Designing a minibinder against endoribonuclease L-PSP

The target is endoribonuclease L-PSP, or possibly one domain of it, with this sequence: MSLTPLQPEGWPTPRGYSNGMMGEGRILCVGGQVGWDSEGRFPEGFVAQTRQALENIVAVLRAGGAGPEHVARLTWYVLDIAEYRACLKELGAVYREVMGKNFPAMALVQVAGLVEPEARLEIEATAIV

The starting design is a helical minibinder of 63 residues: HMTKEEAIEEAKEDLVNFAYFFGASEKELEELLDELVKRLKKAKDAEEAEEEFDKFLDEQLER

The predicted pose of the binder on its target:
């Protein structure tokens, strides 16, 4: 519980994210994760790749002695925002299973391309431990 | 901070966040929050309230 969500007075309550996160500790930066497994194979579909990317983030956090509760920020890079919007309920189940009830500061943006040809999205994280 | 009342308030905040994924309208969210609070008030303590919230959330995400 080292992170404090930040909410300016009078702002509407955010859904599915925090407007800011503040904490003290060591910075743990997780490089951008695409939805490949440990052998570089991509599962079929946006939801499956999202699950794998989030699991890869958690794996890196665990290697640093951290977990999803330490994540202060996520940034999502997607190739097709309509693809993301089309599966929100499935993504909600995936997010709960992998990230639990932790909703850090977030951005999600559509990008013109990702380096990995099969990737549908990439997610990077910053944690404070 | 593990009073039942505190657990209920945390559950309400969590439901607001997960409601993003349901596409719930403001009115639908109000109704879900009212139902959640009614259900969690029946719990005997914070731990049971947390367990009931997890069941409630499963129901909403499995639809």
């Amino acid at each position: 519980m080292s992170l404090t969500p930040l909410q300016p007075e009078g702002w509407p309550t955010p859904r599915g994210y925090s407007n800011g996160m503040m904490g003290e500790g060591r910075i743990l930066c997780v490089g951008g994760q695409v939805g490949w497994d440990s052998e570089g194979r991509f599962p079929e579909g946006f939801v499956a790749q999202t699950r794998q990317a989030l699991e890869n983030i958690v794996a890196v956090l665990r290697a640093g002695g951290a977990g999803p509760e330490h994540v202060a920020r996520l940034t999502w890079y997607v190739l097709d925002i309509a693809e993301y919007r089309a599966c929100l309920k499935e993504l909600g189940a995936v997010y709960r299973e992998v990230m639990g009830k932790n909703f850090p500061a977030m951005a999600l943006v559509q990008v013109a391309g990702l380096v990995e040809p099969e990737a549908r999205l990439e997610i990077e994280a910053t944690a404070i431990v | 901070h593990m009073t039942k009342e505190e657990a209920i308030e945390e559950a309400k905040e969590d439901l607001v966040n997960f409601a993003y994924f349901f596409g719930a309208s403001e009115k639908e969210l109000e109704e879900l929050l009212d139902e959640l609070v009614k259900r969690l008030k029946k719990a005997k303590d914070a731990e049971e309230a947390e367990e009931e919230f997890d069941k409630f959330l499963d129901e909403q995400l499995e639809r």

The site on the target combines a helical face, running from R85 to R96, with loops that carry T13 to S18, G100, K101 and F103. It mixes hydrophobic side chains with arginines and lysines. The binder meets it mainly through helices 1 and 3. The structures and outcomes described here are all computed, and none has been measured. Each mutant is built on the current lead, initially the starting design, and compared with it.

The swap D54->E, in binder helix 3, leaves predicted affinity about the same. The longer side chain keeps the salt bridge to target R96 and also reaches target K101, but the extra pairing brings no clear benefit, so D54 stays.

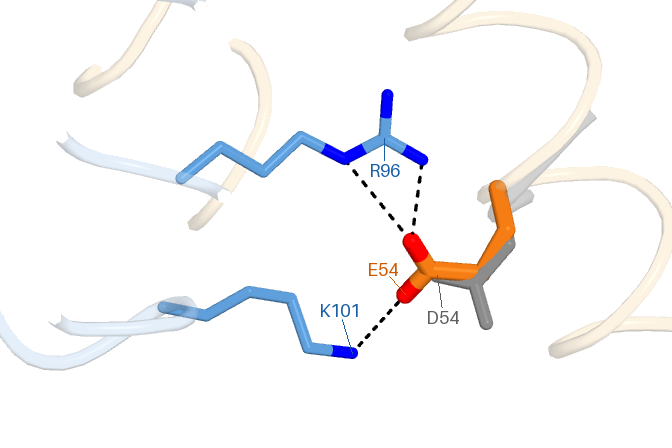
D54->E beside target R96 and K101, with the old side chain in gray, the new one in orange and target residues in blue. Throughout, dashed lines are the polar contacts of just the one model drawn; some don't hold up in repeat predictions, and the text doesn't count them.

With A24->W/L57->A, the mutant comes out far behind in the prediction. Loop residue A24 had made a backbone hydrogen bond to target R15, and L57 in helix 3 had rested against target R96. The mutant cannot be placed reliably on the target, so added bulk in the loop and lost packing on the helix are both possible causes.

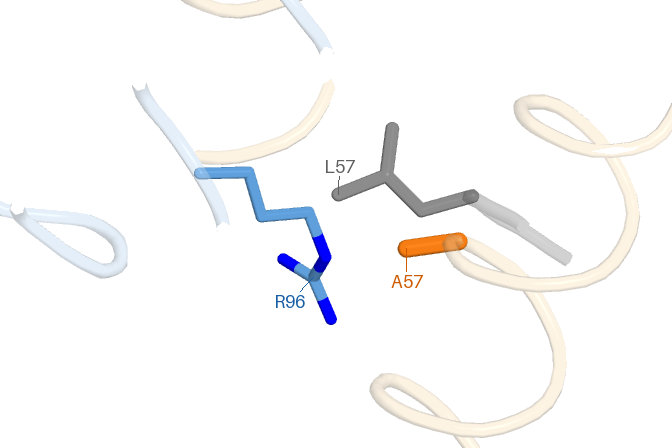
L57->A with target R96.

S25->T makes no real difference in the prediction and is not kept. This loop serine only grazes target R15, and threonine finds no lasting partner.

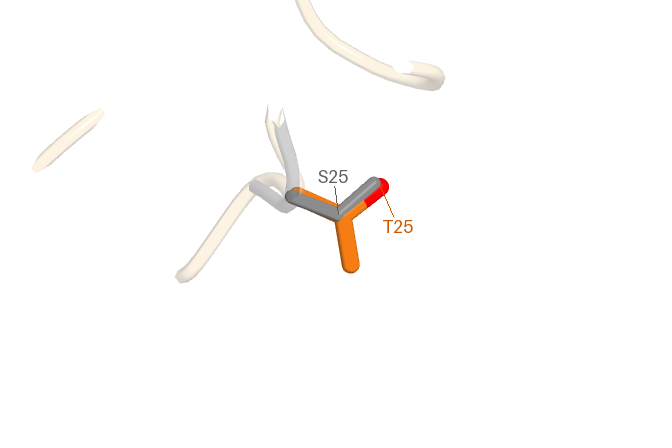
S25->T, with no target residue near enough to draw.

Predicted affinity decreases with Y20->A/K41->E/L57->Y. In helix 1, Y20 had lain against target R15, Y84 and L88 and hydrogen bonded to Y84, whereas alanine reaches only R15. Position 41 is off the interface. Y57 still meets target R96, but binder D54 loses its backbone hydrogen bond to that arginine, and binder L61 slides from target G92 to A93. No single swap can be blamed.

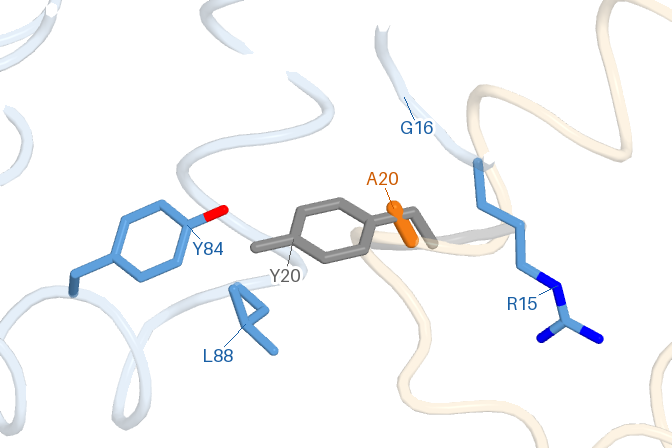
Y20->A with target R15, G16, Y84 and L88.

The mutant S25->D/L29->W/D58->W scores below the current lead in the prediction. D25 has no stable partner, and W29 in helix 2 only brushes target R15, where leucine had packed. W58 trades a salt bridge with target R96 for contact with A93, R96 and E97. Binder D14 now pairs with R96, but binder F18 and F21 lose some packing and A24 loses its hydrogen bond, suggesting that the new bulk unsettles the fit.

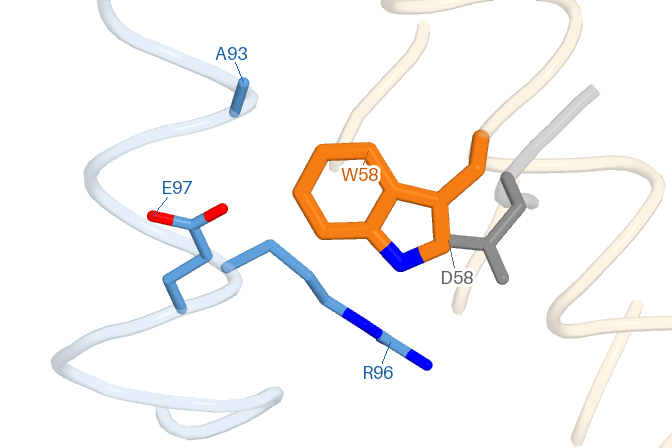
D58->W with target A93, R96 and E97.

Q60->E, in helix 3, ends up level with the current lead in the prediction and is set aside. Both side chains hardly reach target K89, so the added negative charge forms no salt bridge.

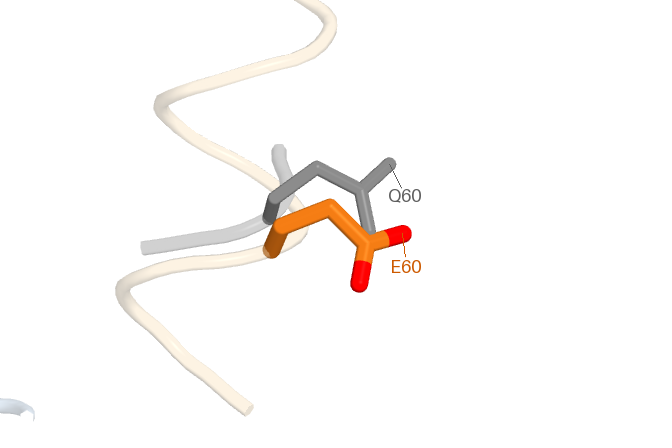
Q60->E, with no target residue within drawing range.

For N17->R/R63->K, predicted affinity decreases sharply. N17 in helix 1 had hydrogen bonded to the backbone of target G16 and packed against target F103, while the terminal R63 only skimmed target K89. No dependable bound structure emerges. A long, positive side chain at the close-fitting position 17 is the likelier problem, though the swaps are not separated.

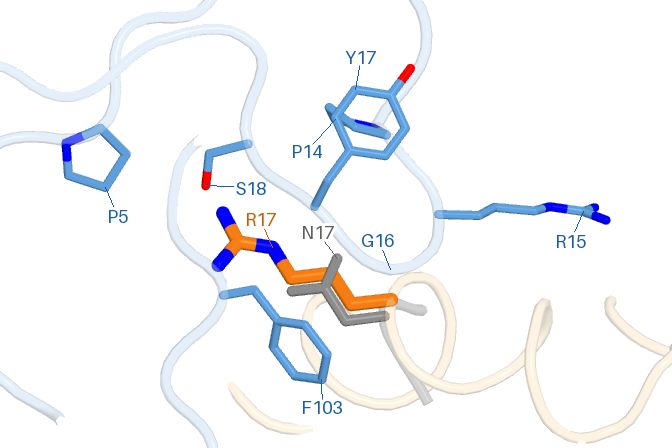
N17->R with target residues including R15, G16, Y17 and F103.

G23->E/A24->P comes out ahead in the prediction and becomes the current lead. In the loop after helix 1, G23 had no regular contact, but glutamate forms a salt bridge with target R85 and lies against L88. P24 only brushes target R15, giving up the hydrogen bond of A24, while binder Y20 gains contact with target G16. The charge pair and a stiffer loop may both contribute.

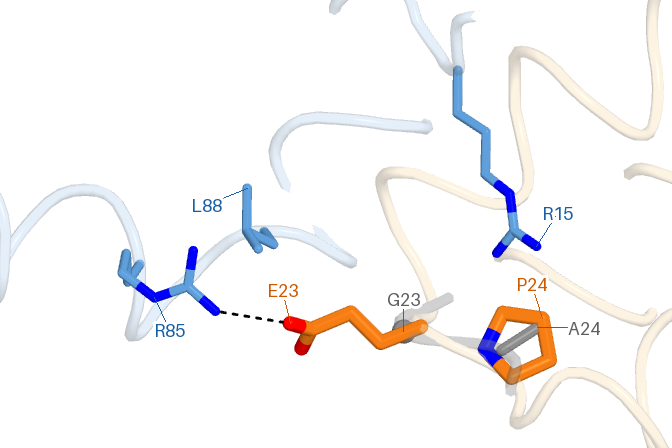
G23->E/A24->P with target R15, R85 and L88.

F21->L/L61->F falls far behind in the prediction, and its position on the target becomes uncertain. F21 in helix 1 had nestled among target L88, L91, G92, Y95 and F103, and L61 in helix 3 had covered target G92. Leucine may underfill the hydrophobic hollow, phenylalanine may crowd the target helix, or both.

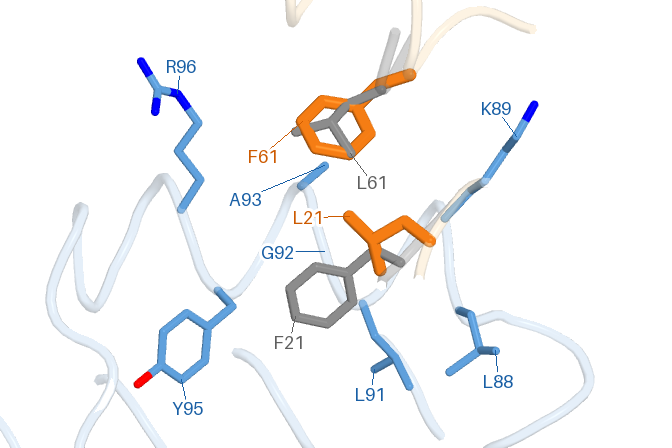
F21->L/L61->F with target residues including L88, L91, G92 and Y95.

The swaps F18->N/E23->D/D58->P bring a large decrease in predicted affinity. The F18 ring in helix 1 had packed against target R96, K101 and F103, a surface the small, polar asparagine scarcely reaches. The shorter D23 loses target R85 and L88. P58 gives up the salt bridge to target R96 and may also distort helix 3. Any of these could contribute.

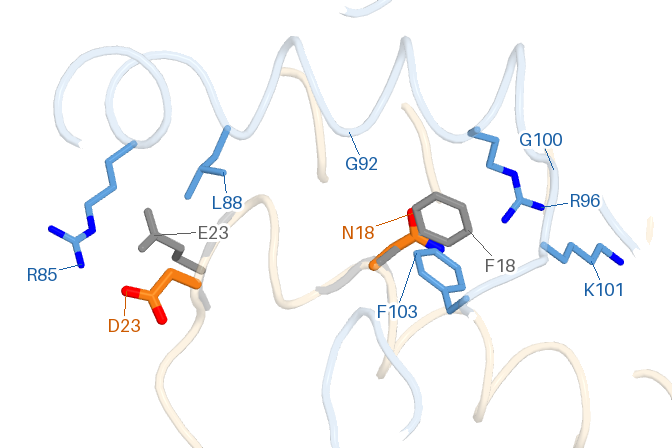
F18->N/E23->D with target residues including R85, L88, R96, K101 and F103.

Y20->A, now on its own, increases predicted affinity and is carried into the current lead. Alanine keeps contact with target R15 but gives up G16, L88 and Y84, including the hydrogen bond. Meanwhile the backbone of binder P24 gains a hydrogen bond to R15, so removing the ring may let the loop settle better. The earlier mutant containing this swap had other swaps and a different loop, and was a poor guide to its effect here.

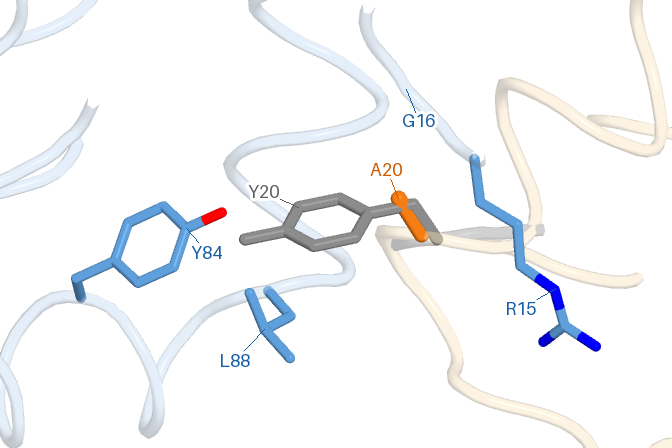
Y20->A with target R15, G16, Y84 and L88.

With N17->F, the design scores far below the current lead in the prediction. The bond between the binder backbone and target G16 survives, as does contact with target F103, but the side-chain hydrogen bond to G16 and the packing on it disappear. The exposed backbone of this target loop seems to need a suitably shaped polar partner.

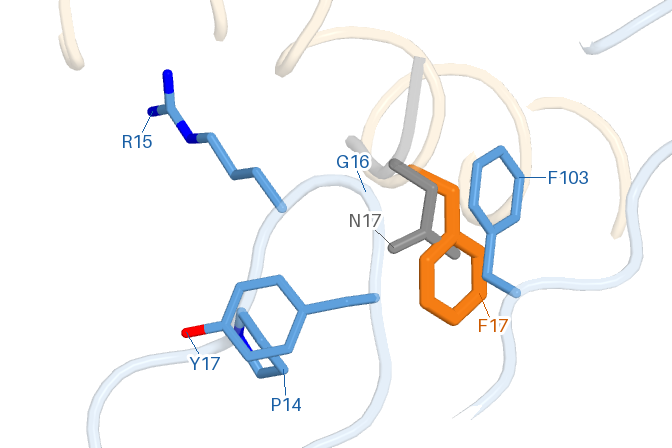
N17->F with target P14, R15, G16, Y17 and F103.

L57->Y alone causes a steep decrease in predicted affinity. Tyrosine lies against target R96 as leucine did and gains no hydrogen bond, while binder L61 loses target G92. In this setting the larger ring may push the end of helix 3 away.

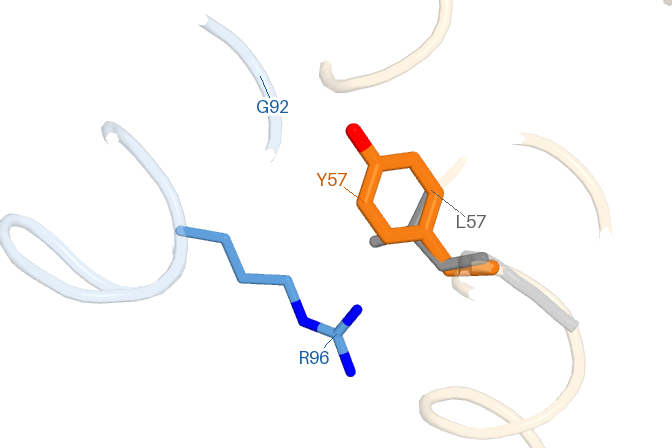
L57->Y with target G92 and R96.

F21->W comes out behind in the prediction. Tryptophan keeps most of the hydrophobic contacts but exchanges target F103 for Y84, and binder P24 loses its hydrogen bond to target R15. The larger ring appears to fit the hollow less well than phenylalanine.

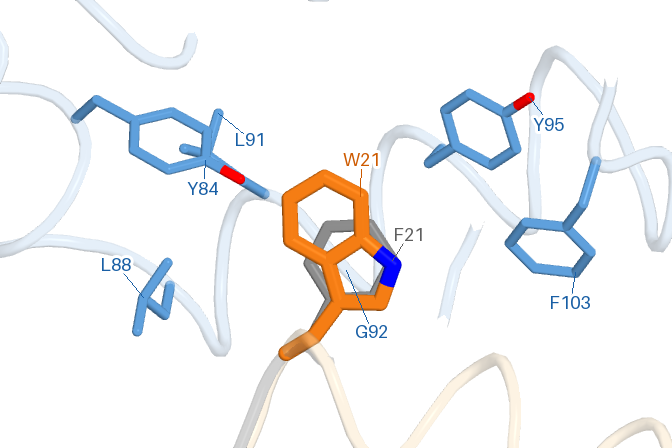
F21->W with target Y84, L88, L91, G92, Y95 and F103.

Predicted affinity decreases for E50->D/L57->Y/Q60->V, all in helix 3. D50 gains a salt bridge with target K101, but Y57 leaves target R96 and only skims G92, and V60 loses the faint contact with target K89. Binder D54 and L61 shed packing and P24 loses its hydrogen bond, losses that the new charge pair apparently cannot offset.

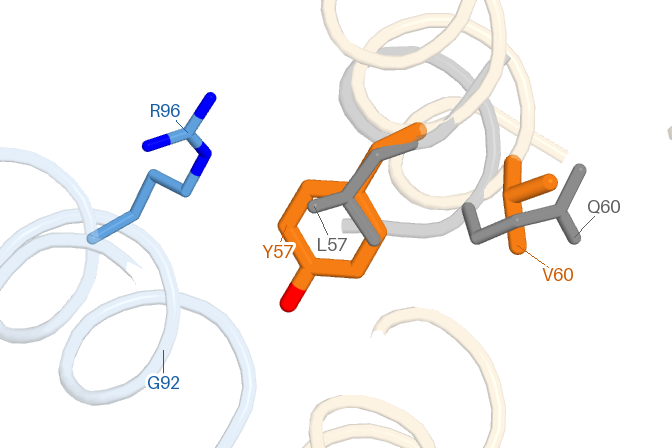
L57->Y/Q60->V with target G92 and R96.

D14->N, in helix 1, leaves the prediction essentially unchanged, and D14 is retained. Asparagine still rests against target K101 but cannot form the salt bridge. Binder D54 picks up that pairing, which may compensate.

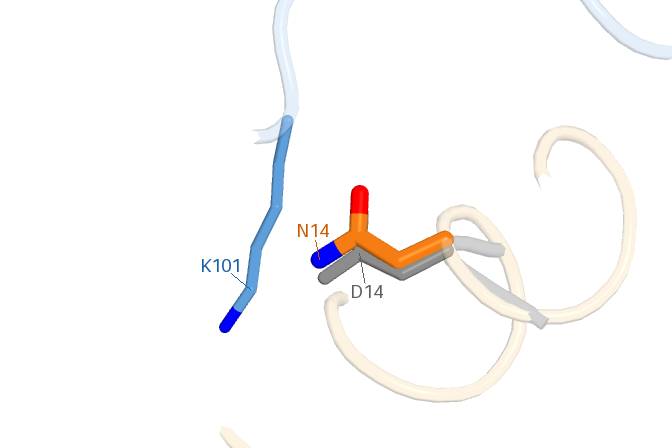
D14->N with target K101.

The mutant N17->Q/A19->S/L57->Y scores above the current lead in the prediction and replaces it. Glutamine, longer than asparagine, hydrogen bonds to the backbone of target Y17 as well as G16 and keeps contact with F103. S19, like alanine before it, hardly meets target R15. Y57 now packs against target G92 and R96 and hydrogen bonds to the G92 backbone. Binder L61 gains target K89 and A93, while binder D54 and D58 give up some interactions with R96. Since L57->Y alone did badly in the prediction, the helix 1 swaps may shift the binder enough for the tyrosine to fit, but their separate roles are unknown.

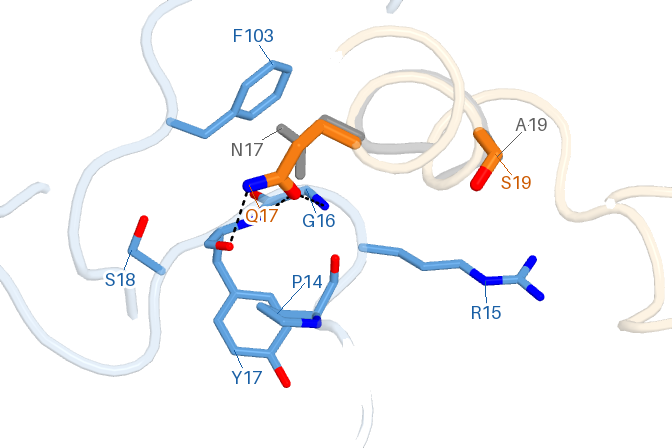
N17->Q/A19->S with target P14, R15, G16, Y17, S18 and F103.

Q60->V puts the design far behind in the prediction. Glutamine had only a marginal contact with target K89, yet with valine, binder Y57 loses both its hydrogen bond and its packing at target G92. Salt bridges from binder D54 to target K101 and binder D58 to target R96 appear without rescuing it. Valine is branched close to the backbone and suits helices poorly, so it may disturb the turn that positions Y57.

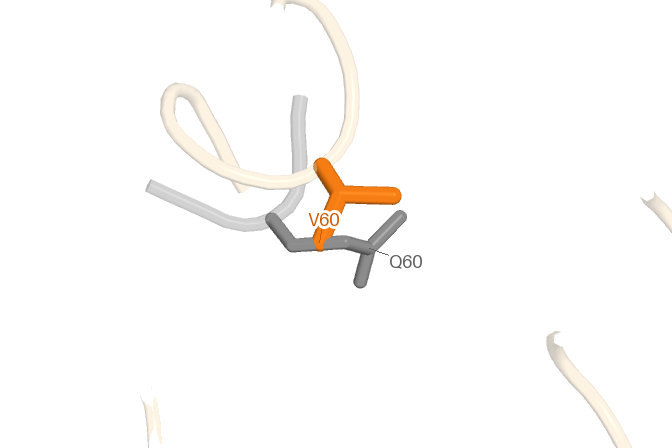
Q60->V, with no target residue close enough to show.

S25->T/Q60->V also decreases predicted affinity greatly. Neither new side chain holds a contact. Binder Y57 again comes off target G92, and binder L61 loses target A93. The resemblance to the previous mutant points to the valine.

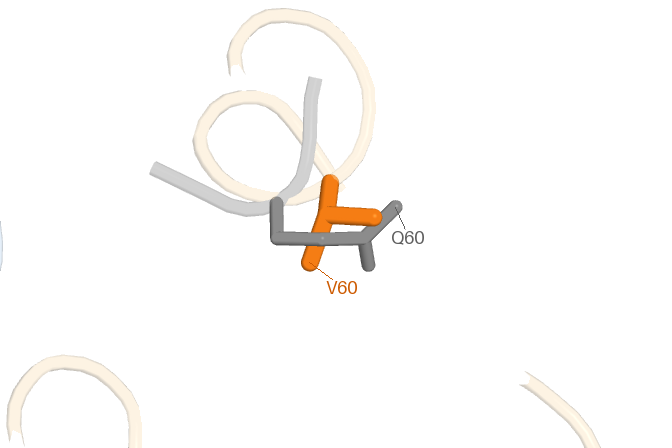
Q60->V, with no target residue in range to be drawn.

The best design overall carries N17->Q/A19->S/Y20->A/G23->E/A24->P/L57->Y. It comes out far ahead of the starting design in the prediction, with a confidently modelled interface, and has this sequence: HMTKEEAIEEAKEDLVQFSAFFEPSEKELEELLDELVKRLKKAKDAEEAEEEFDKFYDEQLER

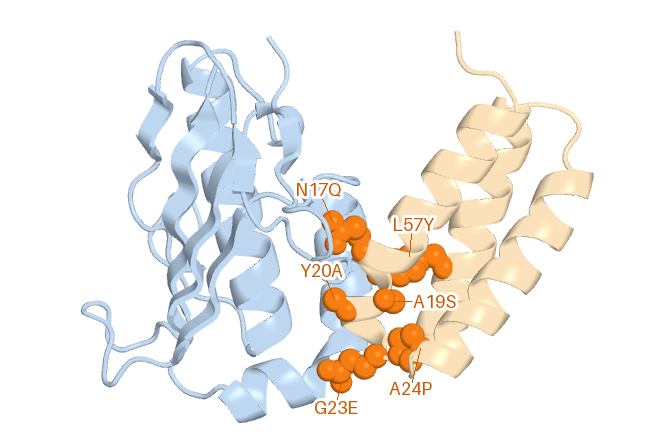
The whole final complex, with the target in pale blue, the binder in pale orange and side chains that differ from the start as orange spheres.

The predictions favor a binder with an aromatic center: F21 in the hollow formed by target L88, L91, G92, Y95 and F103, and F18 against target R96, K101 and F103. Binder position 17 suits an amide that can hydrogen bond to the target backbone around G16 and Y17, and position 20 does better small once the loop carries E23 and P24. That loop pairs its glutamate with target R85 and offers its backbone to target R15. In helix 3, tyrosine at 57 is favored only alongside Q17 and S19, where it bonds to target G92, with L61 packing nearby and Q60 apparently supporting it indirectly. Acidic residues at binder 14 and 54 complement target K101 and R96, though extra salt bridges do not reliably raise predicted affinity. The predictions argue against phenylalanine at 17, tryptophan at 21 and valine at 60. Arginine at 17, smaller side chains at 18 or 21, tryptophan at 24 and proline in helix 3 also look unfavorable, but appear only in combination with other swaps.